Q: What surface does the binder cover on this target, a lysozyme inhibitor LprI-like N-terminal domain-containing protein from Gammaproteobacteria?

A: It covers a patch of helices and adjoining loops, where hydrophobic side chains lie among threonines and charged residues. None of these binders has been made or assayed, so every structure and binding effect is a prediction.

Q: The target sequence is: MTPCGDEEPELVNNMKMKYGAVLLSSLLTTSVLATSGEIDCAKAATNYEVNHCASIELEQAQEELQRYLKTSLDLNQDDRELSQAILNAQQSWEQYYEAHCQAILTKWREGTIRTTMVLTCKTQLTKLRTHELWASFLTYVDNTSPELPEPQM

The starting minibinder, 81 residues long, is: MKINMEELEKIMKKLKENGLDVPLPKKMTAREKAKLKEHLKKVGDFMEKNTGTPDPDLLTDEQIGELARMTVAFFISAVAN

Here is the predicted structure of the unmutated complex.
């Protein structure tokens, strides 16, 4: 299921809830679910746990890329040639990204580790791309603070 | 301590019994073999520190988990670059 589209500040933390009759909060006694779905990624040790945590890492990396891409485009929205070039490069990168990680999947297709390898491939390429966007479009030659921090690799 | 391939296979079997099935590929590049050698050294140091023997049956569940994470890191490092 895709994440809920509501930009609600889900009150994952009960203590600050101004208690009104918030429907979702009371049924969020979903603490029942925490026992079976709670994976501590610092301790992941099975194929299932490792892939679950790798999927979370990929999702986070993809969100970060989108943030850096959006900022790169927004800063250059008045320069149509540059903004279009950034978009064209991103499209080409996406084609490369899918093809390369498909090759990784193919190399590892006979093992249960194949899912981990694909997720790792995608995460690594996504983080590298985010860094390229940052270095190319979000820094200044005169030591002015970058528009966003240097992304983690 | 040095871990030979027979001892590594016993360790991999123990990891599989505990939910991590990560078979070694049949063919490895020179880079992958170098990373495997580095991994075997880390496993040997780990076994020496924790039990003093290459026998994975003496590991606690927490130690098996740590060894599993080391093994996943090896796979990721060997094939990610």
């Amino acid at each position: 299921m895709t994440p809920c589209g509501d930009e609600e500040p889900e009150l994952v933390n009960n203590m600050k809830m101004k208690y009104g009759a918030v429907l979702l909060s009371s049924l969020l006694t979903t603490s029942v679910l925490a026992t079976s779905g709670e994976i501590d990624c610092a301790k992941a040790a099975t194929n299932y746990e490792v892939n679950h945590c790798a999927s979370i890492e990929l999702e986070q990396a993809q969100e970060e890329l989108q943030r850096y891409l959006k900022t790169s485009l927004d800063l250059n929205q008045d320069d149509r040639e540059l903004s279009q070039a950034i978009l064209n490069a991103q499209q080409s990168w996406e084609q490369y990204y899918e093809a390369h990680c498909q090759a990784i999947l193919t190399k590892w297709r006979e093992g249960t580790i194949r899912t981990t390898m694909v997720l790792t491939c995608k995460t690594q390429l996504t983080k590298l791309r985010t860094h390229e966007l940052w270095a190319s479009f979000l820094t200044y030659v005169d030591n002015t603070s970058p528009e966003l921090p240097e992304p983690q690799m | 301590m040095k871990i030979n391939m027979e001892e590594l296979e016993k360790i991999m079997k123990k990891l599989k019994e505990n939910g991590l099935d990560v078979p070694l590929p049949k063919k490895m590049t020179a880079r992958e073999k170098a990373k495997l050698k580095e991994h075997l050294k880390k496993v040997g140091d780990f076994m020496e520190k924790n039990t003093g023997t290459p026998d994975p049956d003496l590991l606690t569940d927490e130690q098996i988990g740590e060894l599993a994470r080391m093994t996943v890191a090896f796979f990721i490092s060997a094939v990610a670059n």

What is the predicted binding consequence of the binder substitution Asp21Leu?

A: Decline, and a large one. Binder Asp21 sits in a loop and hydrogen-bonds through its backbone to target Asn47 and Thr112. With leucine, no reliable binding arrangement emerges. Leucine has the same backbone groups, so the aspartate side chain may help shape the loop or suit its polar surroundings. The starting design remains the incumbent.

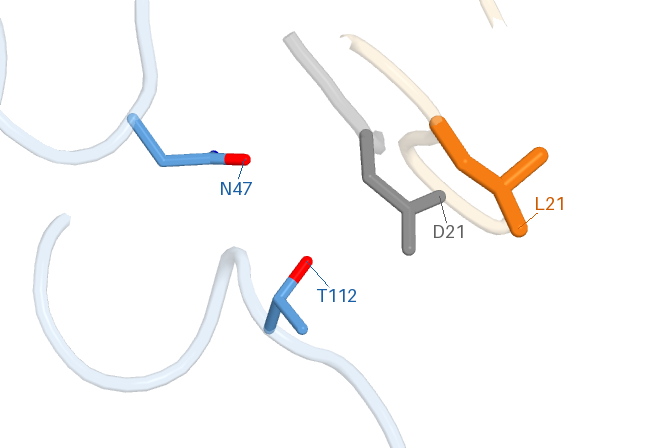
Asp21Leu is laid onto the earlier design's pose, with the old side chain gray, the new one orange, and target Asn47 and Thr112 blue. Only one of the repeated predictions is pictured each time, with dashes for its possible hydrogen bonds; a bond that most other predictions lack is treated as absent in the text.

Q: Does Leu20Ile reduce the binder's affinity for the target?

A: Yes, predicted affinity falls sharply, and the incumbent stays. Leu20, in the same binder loop, rests against target Thr46 and Asn47, whereas the isoleucine design cannot be placed with confidence. Both residues are hydrophobic, which suggests that branching next to the backbone fits poorly here.

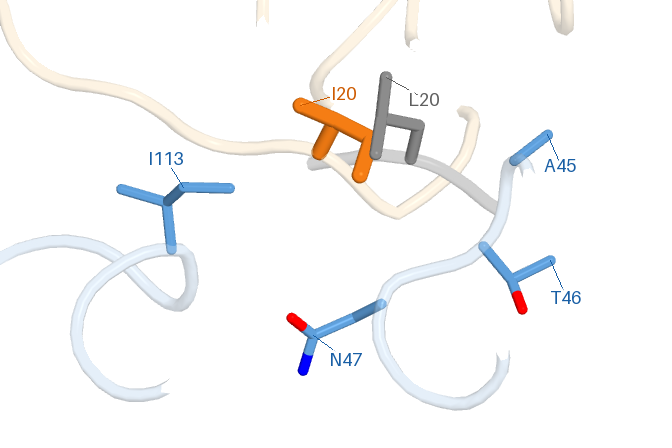
Leu20Ile is shown with target Ala45, Thr46, Asn47 and Ile113.

Q: Explain what Gly65Ala does to binding.

A: It leaves predicted binding essentially unchanged. Gly65, in the binder's third helix, only grazes target Ala45, and alanine does likewise. The added methyl group appears to find little to grip, and it is not kept.

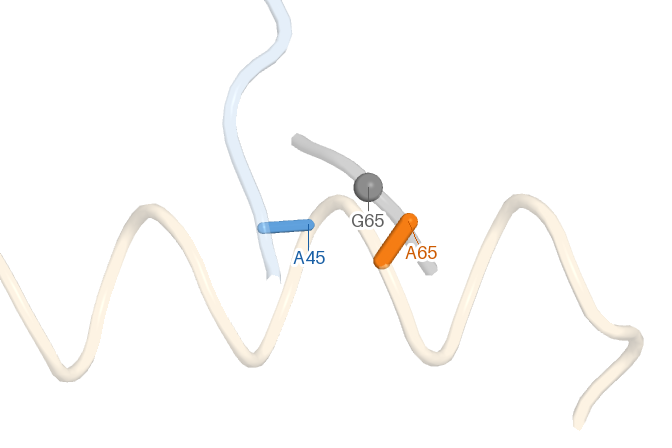
Gly65Ala is shown beside target Ala45.

Q: What is your best estimate of whether Ile76Gly strengthens, weakens or preserves binding?

A: It weakens binding greatly, by this prediction, so the incumbent stands. Ile76 on the binder's third helix packs against target Thr120, while the glycine design has no dependable pose. Glycine removes the packing side chain and may also loosen the helix.

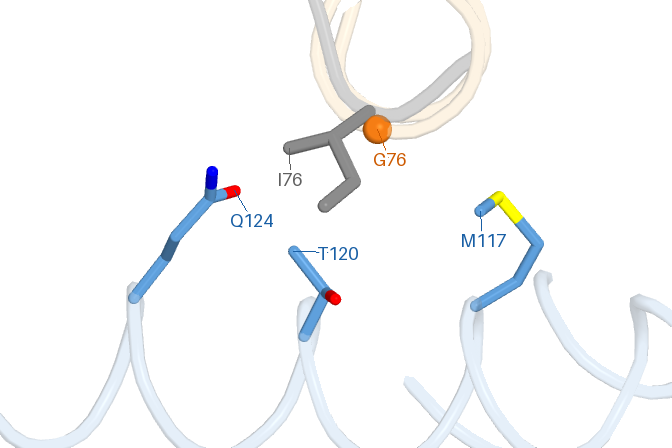
Ile76Gly is laid onto the earlier design's pose, with target Met117, Thr120 and Gln124.

Q: If Pro23Asp goes into the binder, is the complex more or less stable?

A: More stable, as modelled, and this design becomes the incumbent. Binder Pro23 only brushes target Thr112. Aspartate at this loop position lies against target Gly111, and binder Asp21 gains packing on target Thr112. Removing proline's ring may let the loop settle closer.

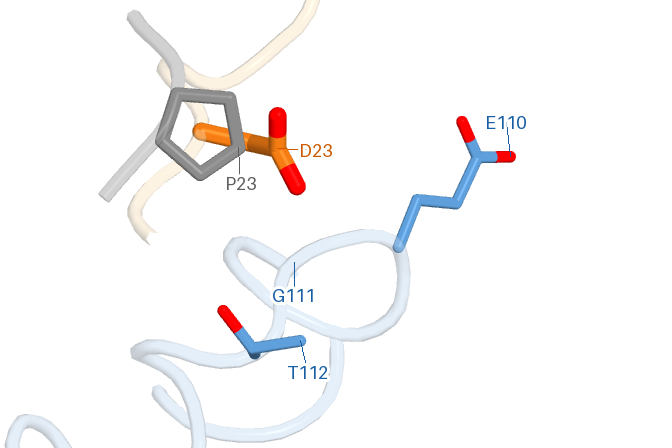
Pro23Asp is shown with target Glu110, Gly111 and Thr112.

Q: What is the expected binding consequence of Lys26Gln together with Asn81Asp?

A: Negligible. Binder Lys26 forms a salt bridge with target Glu110, but glutamine makes no lasting contact, nor does either residue at binder position 81. Beyond these loop sites, binder Pro25 gains packing on target Lys107, and binder Asp21 loses its backbone hydrogen bond to target Thr112. The changes may offset each other, and neither substitution is kept.

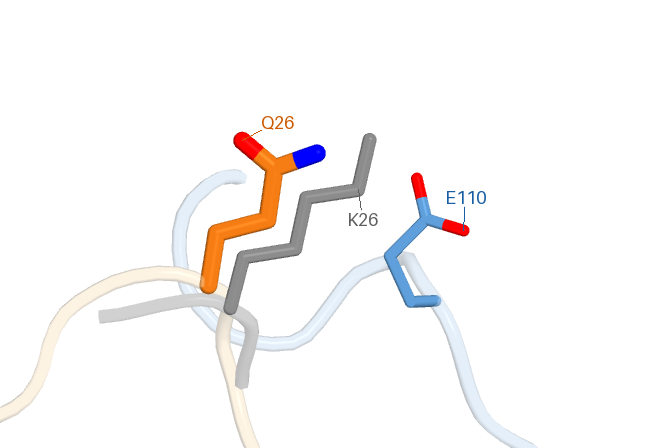
Lys26Gln is shown beside target Glu110.

Q: Does Val22Leu lower affinity?

A: Yes, modelled affinity seems to decrease, so valine stays. Both side chains reach from the binder loop to target Ile113, and the contacts alone do not explain the loss. The longer leucine may simply fit less comfortably.

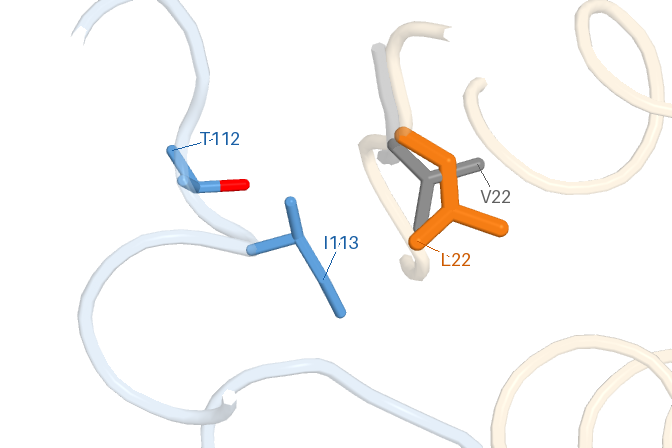
Val22Leu is shown with target Thr112 and Ile113.

Q: What does Val79Ala do to binding?

A: It impairs predicted binding and is dropped. Val79, on the binder's third helix, nestles against target Met117, Thr120 and Cys121, while alanine merely skims target Trp108 and Met117. Binder Ile76 picks up target Thr116, but that apparently cannot replace the lost hydrophobic packing.

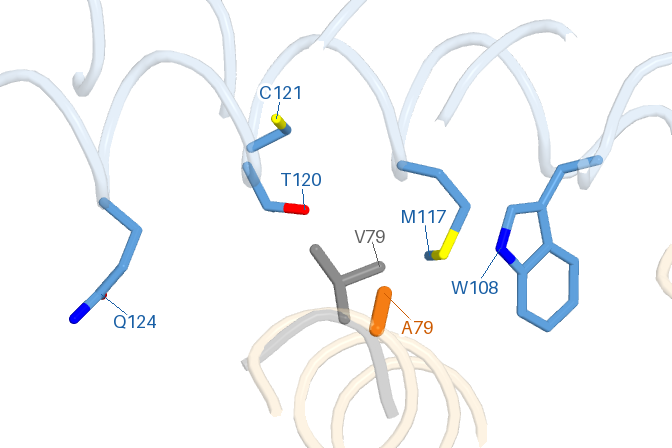
Val79Ala is shown with target Trp108, Met117, Thr120, Cys121 and Gln124.

Q: Would you estimate that Lys37Glu with Ala78Leu strengthens, weakens or preserves binding?

A: Strengthens, by the computed estimate, and both enter the incumbent. Binder position 37, in the second helix, has no persistent target contact before or after. Position 78, in the third, meets target Trp108 either way, and binder Ala80 gains a backbone hydrogen bond to target Gln124. Leucine plausibly covers more of the tryptophan ring, but the substitutions arrive together, so neither can take sole credit.

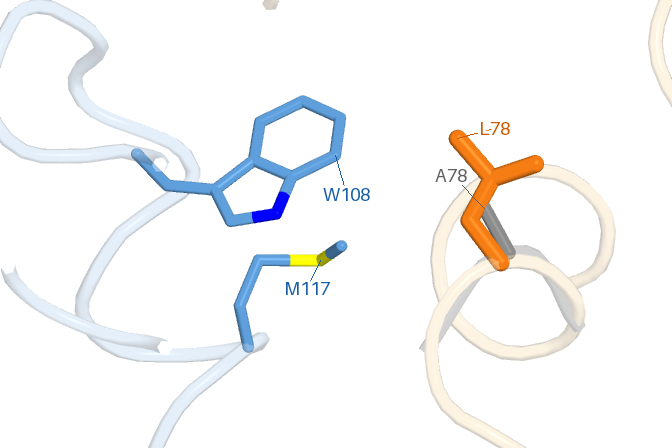
Ala78Leu is shown with target Trp108 and Met117.

Q: With Val79Gln, would the complex be more or less stable?

A: Less stable, the prediction says, and valine is retained. Glutamine still packs against target Met117 and Cys121, and it hydrogen-bonds to target Thr120 and the Met117 backbone. However, binder Ala80 loses its bond to target Gln124, and binder Asp21 bonds to target Thr112 through its backbone instead of its side chain. The new bonds may not repay the cost of stripping water from an amide.

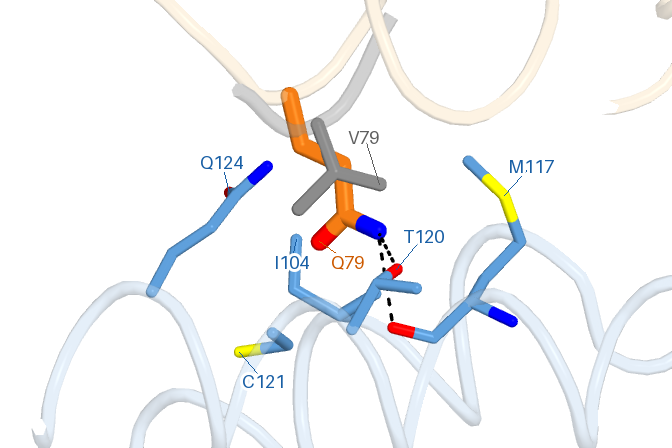
Val79Gln is shown with target Ile104, Met117, Thr120, Cys121 and Gln124.

Q: Describe the predicted binding consequence of Arg69Glu.

A: Decline. Arg69, on the binder's third helix, hydrogen-bonds to the backbone of target Lys43 and lies along Lys43 and Ala44. Glutamate keeps only the Lys43 packing and cannot donate that bond, a likely reason for the loss. Binder Ile76 also leaves target Thr120, and binder Ala80 loses its bond to target Gln124. Arginine stays.

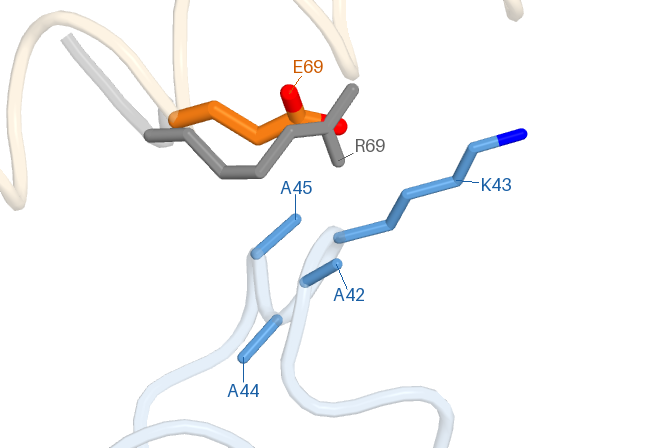
Arg69Glu is shown with target Ala42, Lys43, Ala44 and Ala45.

Q: Does Ala34Glu reduce affinity for the target?

A: No, predicted affinity seems steady. Neither residue at this site in the binder's second helix keeps in contact with the target, so the added charge probably has little to act on. The incumbent is unchanged.

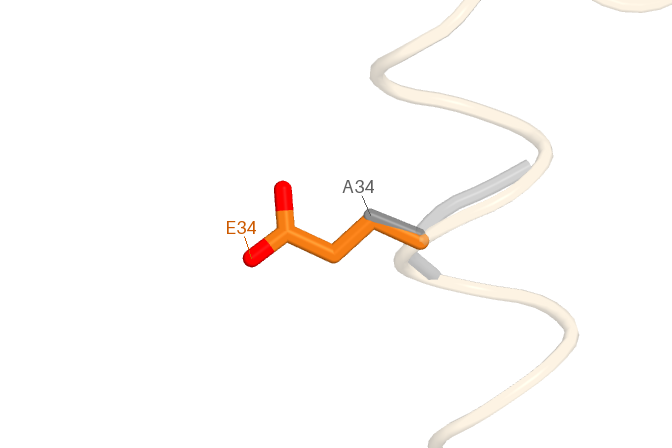
Ala34Glu is shown with no target residue close enough to draw.

Q: Explain how Arg69Asp affects binding.

A: It severely impairs modelled binding and is not kept. Aspartate only grazes target Ala42, Lys43 and Ala44, giving up arginine's hydrogen bond and packing. Binder Leu20 loses target Thr46, binder Ala80 loses its bond to target Gln124, and binder Asp21 switches to a backbone bond with target Thr112. Aspartate fares worse than the equally charged but longer glutamate, suggesting that reach matters too.

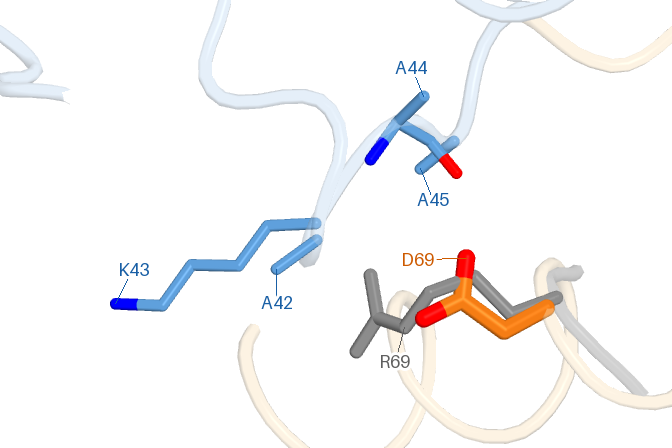
Arg69Asp is shown with target Ala42, Lys43, Ala44 and Ala45.

Q: By your best estimate, does Leu20Gln strengthen, weaken or preserve binding?

A: It is predicted to weaken binding greatly, so leucine stays. Glutamine trades packing on target Thr46 and Asn47 for a hydrogen bond to the backbone of target Ala45. Binder Asp21 exchanges its packing and side-chain bond with target Thr112 for a backbone bond, and binder Ala80 loses its bond to target Gln124. A polar link seems a poor replacement for leucine's fit.

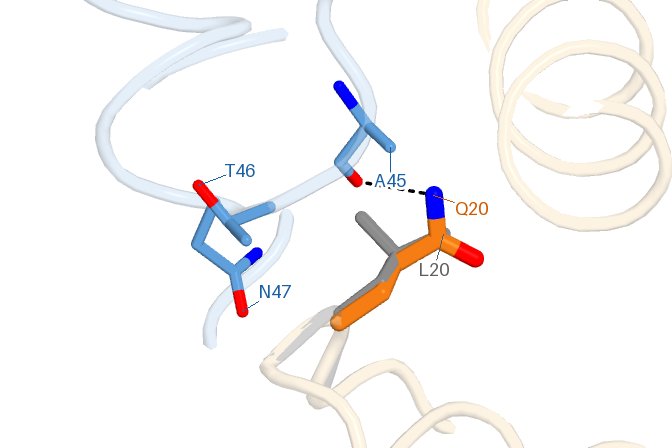
Leu20Gln is shown with target Ala45, Thr46 and Asn47.

Q: If Ile76Val goes in, is the complex more or less stable?

A: About equally stable, as computed, and the incumbent holds. Valine preserves isoleucine's contact with target Thr120, which may be why it is tolerated where glycine is not. Binder Ala80 loses its bond to target Gln124 here too, so that bond alone is probably not decisive.

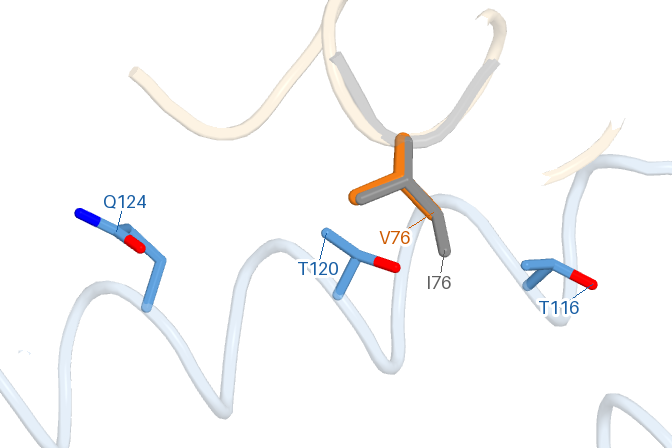
Ile76Val is shown with target Thr116, Thr120 and Gln124.

Q: Give a verdict on the predicted binding consequence of Ile76Arg.

A: Improvement. Arginine keeps the packing on target Thr120, adds a hydrogen bond to it, lies against target Thr116 and forms a salt bridge with target Glu57. Its aliphatic stem seems to do isoleucine's job while its charged tip reaches a new partner. Binder Val79 swaps target Cys121 for Ile104, and binder Leu20 loses target Thr46. This design becomes the incumbent.

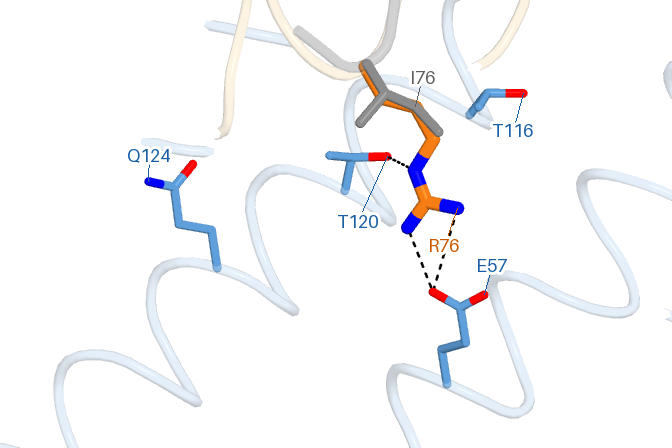
Ile76Arg is shown with target Glu57, Thr116, Thr120 and Gln124.

Q: Does Gly19Asn reduce the binder's affinity?

A: No, computed affinity looks much the same. This binder loop position keeps its backbone-to-backbone hydrogen bond with target Asn47. Both the asparagine and binder Leu20 gain packing on target Thr46, without evident benefit, so glycine stays.

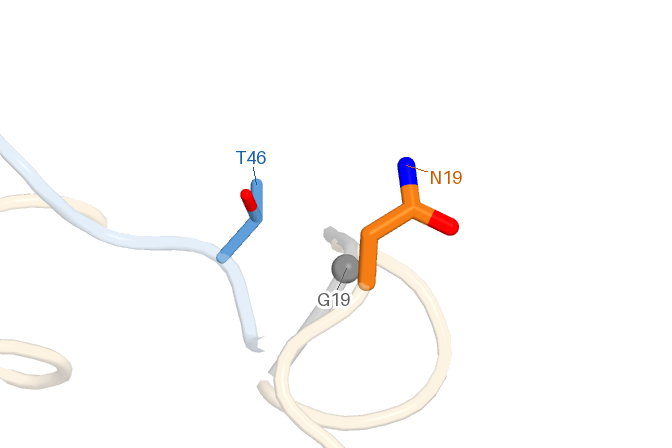
Gly19Asn is shown beside target Thr46.

Q: What does Leu20Pro do to binding?

A: It greatly impairs predicted binding, and the incumbent stands. Proline retains leucine's contact with target Asn47 and adds target Ile113, but binder Gly19 and Asp21 lose their backbone hydrogen bonds to Asn47. Asp21 also shifts from a side-chain to a backbone bond with target Thr112. The rigid ring probably bends the loop out of register.

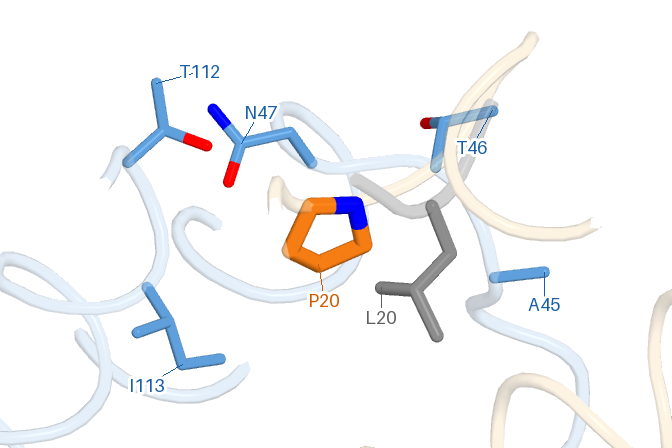
Leu20Pro is shown with target Ala45, Thr46, Asn47, Thr112 and Ile113.

Q: Which design is best overall?

A: The incumbent carrying Pro23Asp, Lys37Glu, Ile76Arg and Ala78Leu, which is predicted to bind far better than the start. Its sequence is: MKINMEELEKIMKKLKENGLDVDLPKKMTAREKAKLEEHLKKVGDFMEKNTGTPDPDLLTDEQIGELARMTVAFFRSLVAN

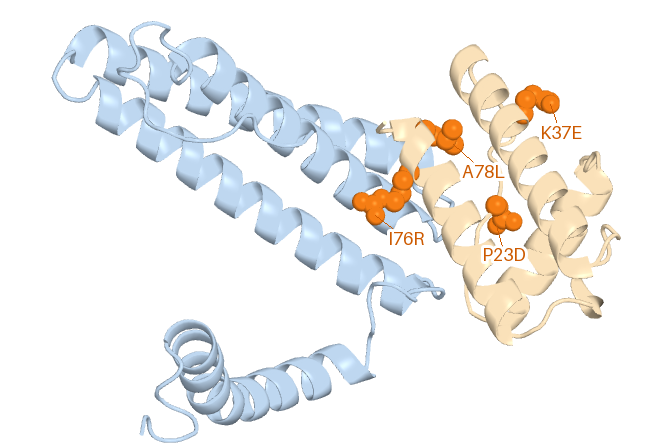
The whole final complex shows the target pale blue, the binder pale orange, and side chains that differ from the start as orange spheres.

Q: What does this target want from a binder?

A: The predictions favor a closely fitted loop and a well-packed third helix. In the binder loop, that means leucine at 20, aspartate at 21 and 23, and valine at 22, with the backbone free to bond to target Asn47.

On the helix, they favor arginine at 69 for the backbone of target Lys43, arginine at 76 for target Thr120 and Glu57, and a compact hydrophobic valine at 79 for target Met117. Leucine at 78 appears to suit target Trp108, though its support comes only alongside Lys37Glu. Binder Pro25, Ala68, Val72 and Phe75 also pack at the interface, and binder Glu32 pairs with target Lys107, but no design varies them.

The predictions argue against changing the shape or polarity of binder position 20, putting leucine at 21 or 22, placing an acid at 69, removing the side chain at 76, and making 79 smaller or polar. New hydrogen bonds seem to help most when the existing packing and loop geometry survive.